A glycine in a surface loop of bacterial azurin lay at the centre of this binding site. With no side chain, it left its backbone open to a partner, within a hydrophobic patch rimmed by charged residues. The binder was a three-helix miniprotein of 70 residues. All structures and outcomes described here were predicted by a model, and none was verified by experiment.

Azurin, the target: MFLAITKSASAQGSIQKVIIKSNDGMRFDLDEIKVQSGATIELTLVHTGKRTKEEMGHNFVLLQKEVEVRSFAMSVLDEKENGYIPESKEEIISFTKVIAGGESTTITFEAPPKGIYNFLCSVPGHFGLMKGKFIVE

The starting binder: QSMYERYLDYFSANPDPETVLRILAFQLPPIKRALASGDPSSEDYRDLQERATAFEALQVVFEDRRRAQQ

Backbone model:
């Protein structure tokens, strides 16, 4: 009986690939992302538009639990040289650089604890239409 | 500081009013479409309305600045 305990669950690293698109219409294609707790997240932001970074650039910013989108977005308006990311990363789980139309960028991070988190584009003026929920279940 | 004042400061850092006007022209139509179909009682709608109002006022400011440079 002792010798029959080798139940190998297939112990593959749990990698969850997420693609989120942005466009010249100042929209994400998703307002909700669901991931599993314990997963490593490989998130790709795609800009399907044609506008330059200055005209309609986009990033993806995943906020720590309970960080509010509006207050965060308004706090980084002066951070152009840092891609609209504050120097202190206390409120951020993960973020991308700002990309132009036709570009893509990929970030990798560990799923945060189970819960609901906010994400946004932090480029000035974009958060009202470019935000959503990141759900870890 | 009001949303208008925060965005005025942000856009005024750009030395070219024509570039600012192009940016505003790209951002306002999506906002206005959302307002036309949104729920006026929601917090999101009020935020978009405040931003649309601010950006429309900024268009006037930067149109005047562009004219002054010509």
């Amino acid at each position: 009986m002792f010798l029959a305990i080798t139940k190998s669950a297939s112990a593959q690293g749990s990698i969850q690939k997420v693609i989120i698109k942005s466009n010249d219409g100042m929209r994400f294609d998703l307002d909700e992302i669901k991931v599993q707790s314990g997963a490593t997240i490989e998130l790709t932001l795609v800009h399907t538009g044609k506008r330059t970074k200055e005209e309609m650039g986009h990033n993806f910013v995943l906020l720590q639990k309970e960080v509010e989108v509006r207050s965060f977005a308004m706090s980084v308006l002066d951070e152009k040289e840092n891609g609209y990311i504050p120097e202190s990363k206390e409120e951020i789980i993960s973020f991308t650089k700002v990309i132009a139309g036709g570009e893509s960028t990929t970030i990798t991070f560990e799923a945060p604890p189970k819960g609901i988190y906010n994400f946004l584009c932090s480029v000035p003026g974009h958060f009202g239409l470019m935000k959503g929920k990141f759900i870890v279940e | 500081q009001s949303m208008y004042e925060r965005y005025l400061d942000y856009f005024s850092a750009n030395p070219d009013p024509e570039t600012v006007l192009r940016i505003l022209a790209f951002q306002l139509p999506p906002i206005k479409r959302a307002l036309a179909s949104g729920d006026p009682s929601s917090e999101d709608y009020r935020d978009l309305q405040e931003r649309a109002t601010a950006f429309e006022a900024l268009q006037v400011v930067f149109e005047d600045r562009r004219r002054a440079q010509q």

That glycine, target Gly125, was touched by all three binder helices, through Tyr7, Gln27 and Arg51. Helix 1 also covered target Met74 and Leu77, helix 2 ran from target Glu55 to Met26, and helix 3 reached target Arg70 and Lys131. Each mutant was made from the best design so far, the incumbent, and compared with it. Swaps always refer to the binder.

The first mutant, Arg6Thr/Phe26His, ranked far lower than the start. Binder Arg6 had hydrogen-bonded to the backbone of target Met74 and lain against Met74 and Leu77, while binder Phe26 had rested on target Arg51 and Glu55. The mutant could not be placed reliably, and neither swap could be singled out.

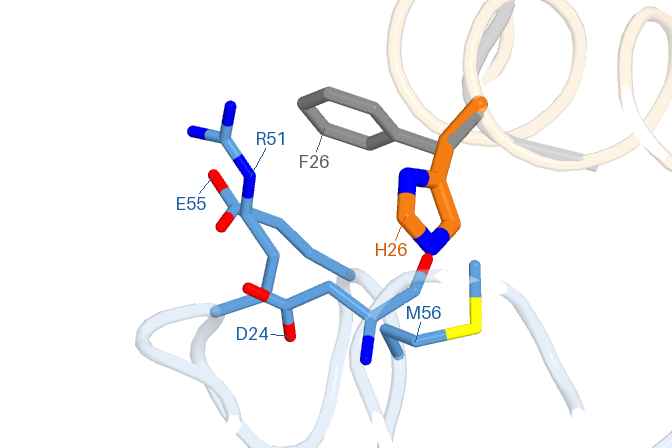
Phe26His overlaid on the earlier pose near target Arg51 and Glu55, with the old side chain gray, the new one orange and target residues blue. Throughout, dashed lines are the polar contacts of just the one model drawn; the text counts only contacts that most of the models share.

With Arg6Asp/Phe55Ser, predicted binding was far weaker, and no trustworthy pose emerged. Aspartate was probably too short to replace arginine along target Met74 and Leu77. Binder Phe55 had only grazed target Gly125, but its ring may have supported the helical bundle.

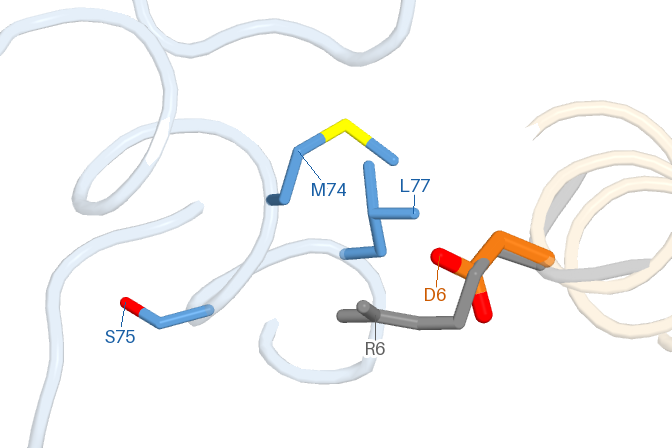
Arg6Asp overlaid on the earlier pose beside target Met74, Ser75 and Leu77.

Arg6Tyr/Arg22Lys was strongly disfavored by the calculation, which found no convincing placement. Lysine kept the charge with which binder Arg22 had paired with target Glu55, making it the milder change. All three mutants so far had lost binder Arg6, which suggested that its hydrogen bond and packing mattered, although none tested it alone.

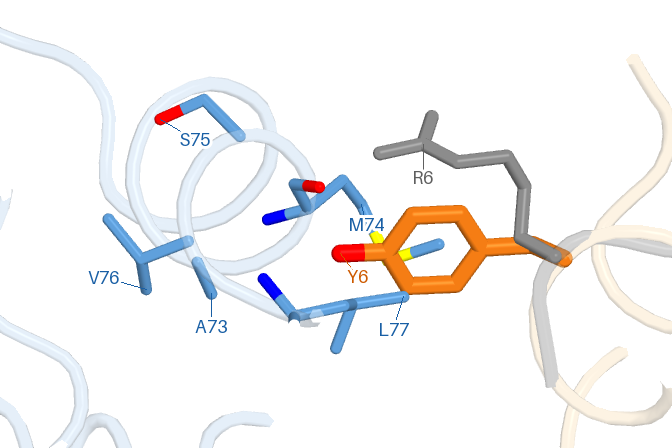
Arg6Tyr overlaid on the earlier pose along target Ala73 to Leu77.

With Tyr7Leu/Phe26Tyr, the modelled interface deteriorated sharply, leaving the pose uncertain. Binder Tyr7 had nestled among target Met74, Leu77, Pro124 and Gly125 and hydrogen-bonded to the glycine's backbone. Leucine could supply neither the ring nor the hydroxyl, a plausible cost, though the other swap may also have contributed.

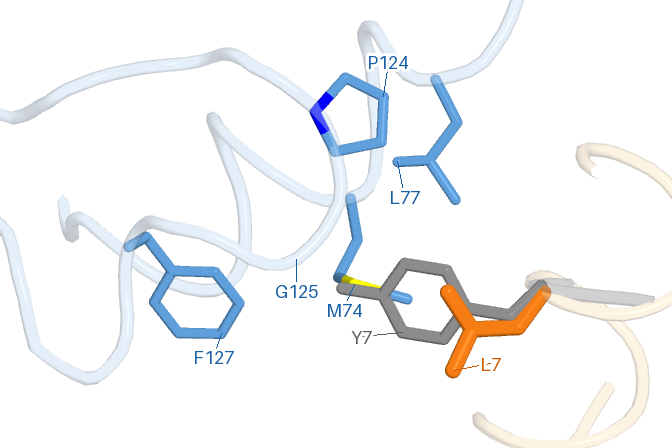
Tyr7Leu overlaid on the earlier pose among target Met74, Leu77, Pro124 and Gly125.

The single swap Gln27Ala greatly reduced predicted binding. Binder Gln27 had lain against target Met26 and Gly125 while hydrogen-bonding to target His126 and the backbone of Pro124. Alanine gave no dependable pose, implying that the glutamine's reach and polar tip helped anchor helix 2 on the central loop.

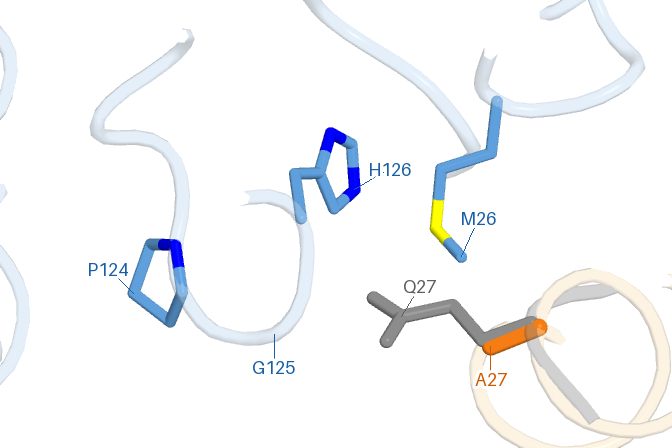
Gln27Ala overlaid on the earlier pose by target Met26, Pro124, Gly125 and His126.

Tyr10Trp/Leu48Thr ranked far lower and could not be positioned with confidence. Binder Tyr10 had touched target Pro124 and Tyr84, hydrogen-bonding to the latter, and binder Leu48 had covered target Gly128 and Leu129. Either the bulkier ring or the smaller, more polar threonine could have spoiled the fit.

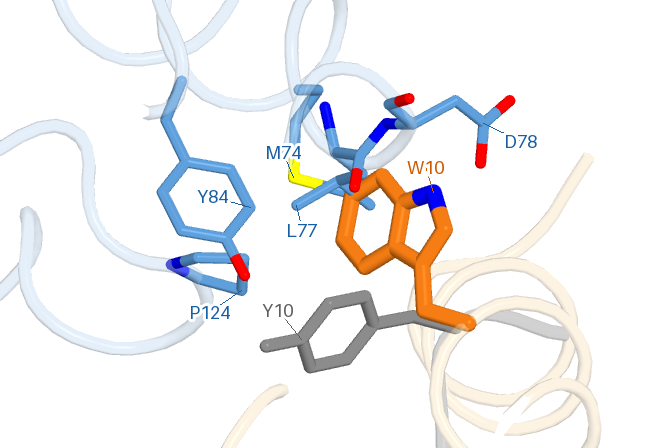
Tyr10Trp overlaid on the earlier pose near target Leu77, Tyr84 and Pro124.

Tyr10Thr, on its own, made predicted binding far weaker, again with no reliable pose. Threonine kept a hydroxyl but held it close to helix 1, probably out of reach of target Tyr84, and offered no ring to target Pro124.

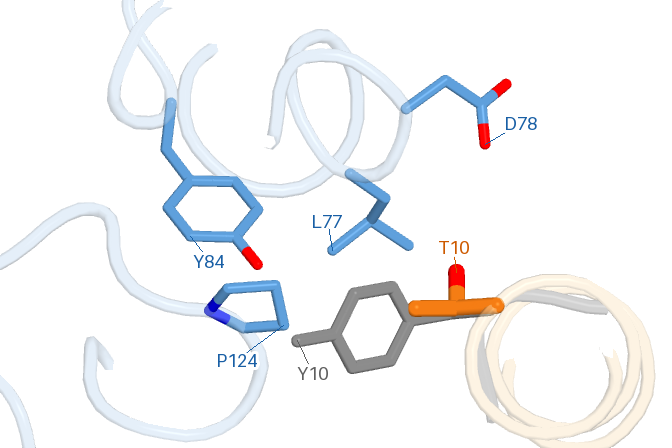
Tyr10Thr overlaid on the earlier pose near target Tyr84 and Pro124.

Tyr7Phe/Gln27Leu ranked far below the incumbent, and its placement was unresolved. Both swaps roughly preserved size while removing the polar groups that had bonded to target Pro124, Gly125 and His126. Hydrophobic cover alone apparently did not satisfy this loop, perhaps because burying backbone groups without a hydrogen-bond partner is costly.

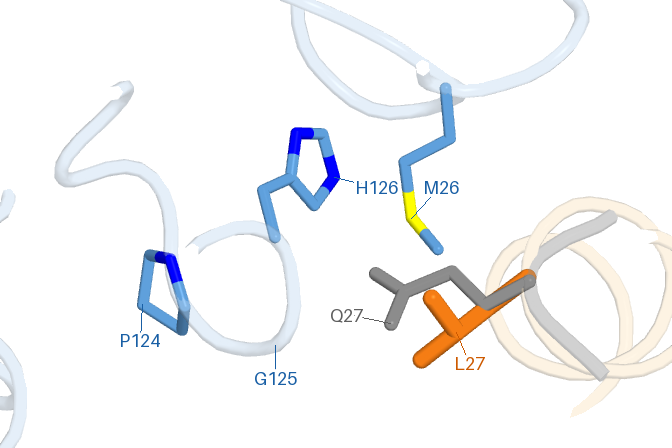
Gln27Leu overlaid on the earlier pose by target Met26, Pro124, Gly125 and His126.

Phe26Leu was heavily disfavored by the calculation. The binder adopted a different pose, in which its residue 26 met target Leu77 and Pro124 instead of target Arg51 and Glu55. Leucine may have had little to offer that charged pair, but the contacts alone did not explain so large an effect.

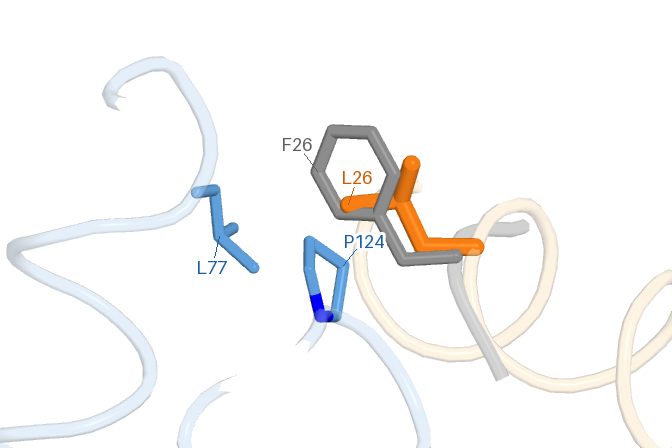
Phe26Leu near target Leu77 and Pro124, with the old binder laid onto the new pose.

For Tyr7Gln/Arg51Gln, predicted binding was much reduced, and the pose changed here too. Binder Tyr7 and Arg51 had both hydrogen-bonded to the backbone of target Gly125. Now binder Gln7 merely brushed target Gly128, and binder Gln51 lay on target Leu129. This mutant alone could not show which swap was responsible.

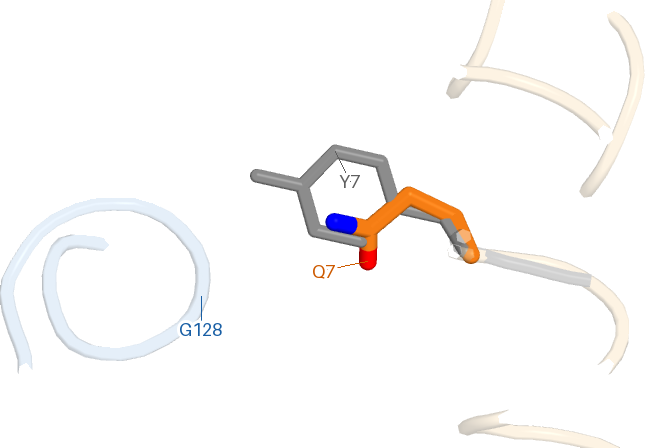
Tyr7Gln near target Gly128, with the old binder laid onto the new pose.

With Ala13Lys/Val60Pro, the modelled interface improved, and this mutant became the incumbent. Neither original residue had made lasting contact with azurin. Binder Lys13 now reached from helix 1 to form a salt bridge with target Asp78, whereas binder Pro60, in helix 3, stayed out of the interface. The new charge pair was the likelier cause, since proline usually strains a helix, but the swaps were not tested separately.

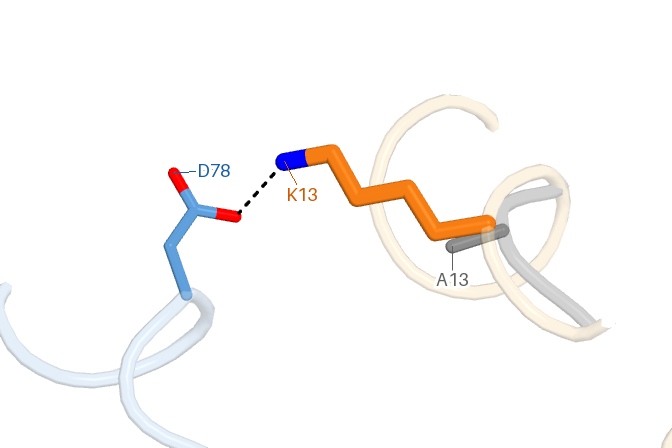
Ala13Lys beside target Asp78.

Tyr10Ile/Arg51His ranked far lower than the new incumbent. Binder Tyr10 had bonded to target Tyr84, and binder Arg51 had lain on target Gly125 and Phe127. In a rearranged complex, the isoleucine met target Phe127 and Gly128, and the histidine met target Met26. The result fitted a need for tyrosine at binder position 10, without ruling out a cost from the histidine.

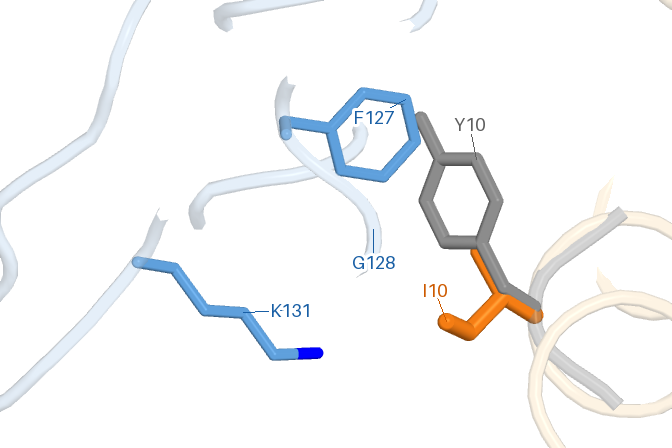
Tyr10Ile near target Phe127, Gly128 and Lys131, with the old binder laid onto the new pose.

Pro15Phe/Gln69Ala gave stronger predicted binding, and both swaps were carried forward. Binder Pro15, in the loop after helix 1, had made no persistent contact, but phenylalanine settled against target Glu54 and Lys80, whose side-chain carbons can support a ring. Nearby, binder Asn14 traded its hydrogen bond to target Glu54 for contact with target Lys80, and binder Thr19 and Ile23 lost their packing on that glutamate. Binder residue 69 stayed clear of the target, so the ring was the more plausible, though unproven, source of the gain.

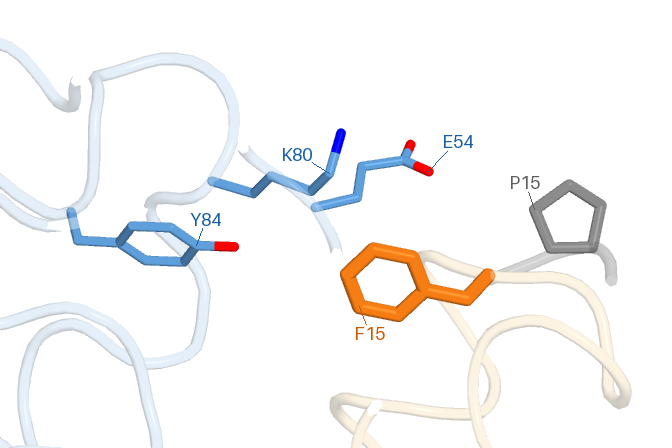
Pro15Phe near target Glu54, Lys80 and Tyr84, with the old binder laid onto the new pose.

Arg51Gln alone ranked higher and became the incumbent. Glutamine kept the arginine's packing and backbone hydrogen bond at target Gly125 while giving up contact with target Phe127, and binder Met3 gained a contact with target Met74. A compact, neutral amide may have been easier to bury than a charge. In hindsight, the loss with Tyr7Gln/Arg51Gln probably came from removing the tyrosine, although the incumbent had since changed.

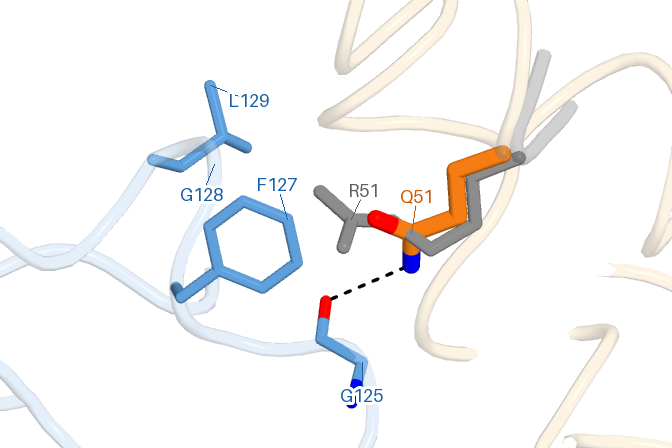
Arg51Gln beside target Gly125, Phe127, Gly128 and Leu129.

Ile31Leu/Asp44Asn left predicted binding essentially unchanged, so the incumbent stayed. On helix 2, leucine kept the isoleucine's contact with target Met26 and added target Leu129. On helix 3, asparagine replaced a salt bridge to target Lys131 with hydrogen bonds to that lysine and the backbone of target Gly128. Either both swaps were neutral or their effects cancelled.

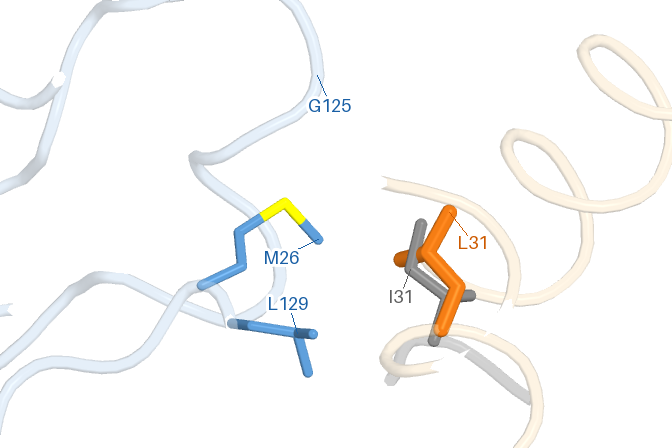
Ile31Leu beside target Met26, Gly125 and Leu129.

Phe26Asp/Asp47Tyr ranked about level with the incumbent and was not kept. Where the ring had lain, binder Asp26 formed a salt bridge with target Arg51 but sat near the like charge of target Glu55. Binder Tyr47 gave up a salt bridge to target Arg70 and instead lay across target Arg70, Phe127 and Gly128, while binder Met3 lost its contact. Gains and losses may have balanced, and the new charge pair might explain why aspartate was tolerated where leucine had not been.

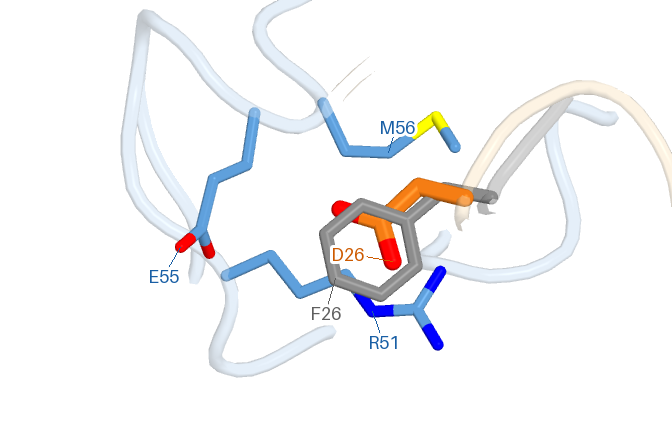
Phe26Asp beside target Arg51, Glu55 and Met56.

The best design overall carried Ala13Lys/Pro15Phe/Arg51Gln/Val60Pro/Gln69Ala. It ranked far higher than the start, and its interface was predicted with confidence.

The final binder: QSMYERYLDYFSKNFDPETVLRILAFQLPPIKRALASGDPSSEDYRDLQEQATAFEALQPVFEDRRRAAQ

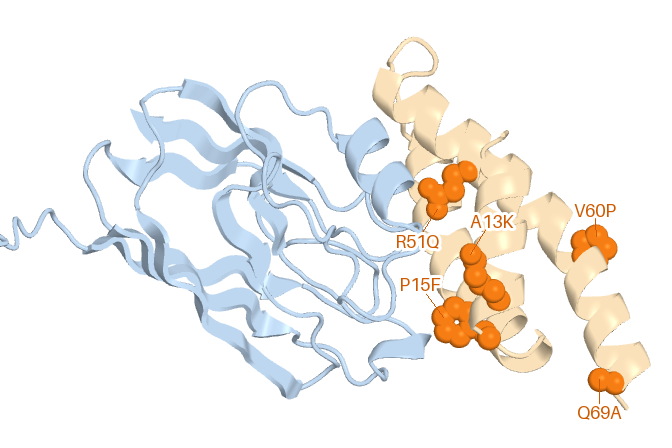
The whole final complex, with azurin pale blue, the binder pale orange and the side chains that differ from the start as orange spheres.

The predictions favored a binder that both covered the loop around target Gly125 and hydrogen-bonded to it, with tyrosine at binder position 7 and glutamines at 27 and 51. Alongside these, they favored binder Tyr10 for reaching target Tyr84 and, less certainly, binder Arg6 along target Met74. At the rim, the gains came with a positive charge at binder position 13 facing target Asp78 and a ring at 15 against target Glu54 and Lys80, each introduced with a second swap. Binder positions 31, 44 and 47 tolerated replacements that kept contact, and 26 was served by phenylalanine or, in one paired mutant, aspartate. The changes to avoid, by these predictions, were shortening the central side chains, stripping their polar tips, and placing leucine at binder position 26.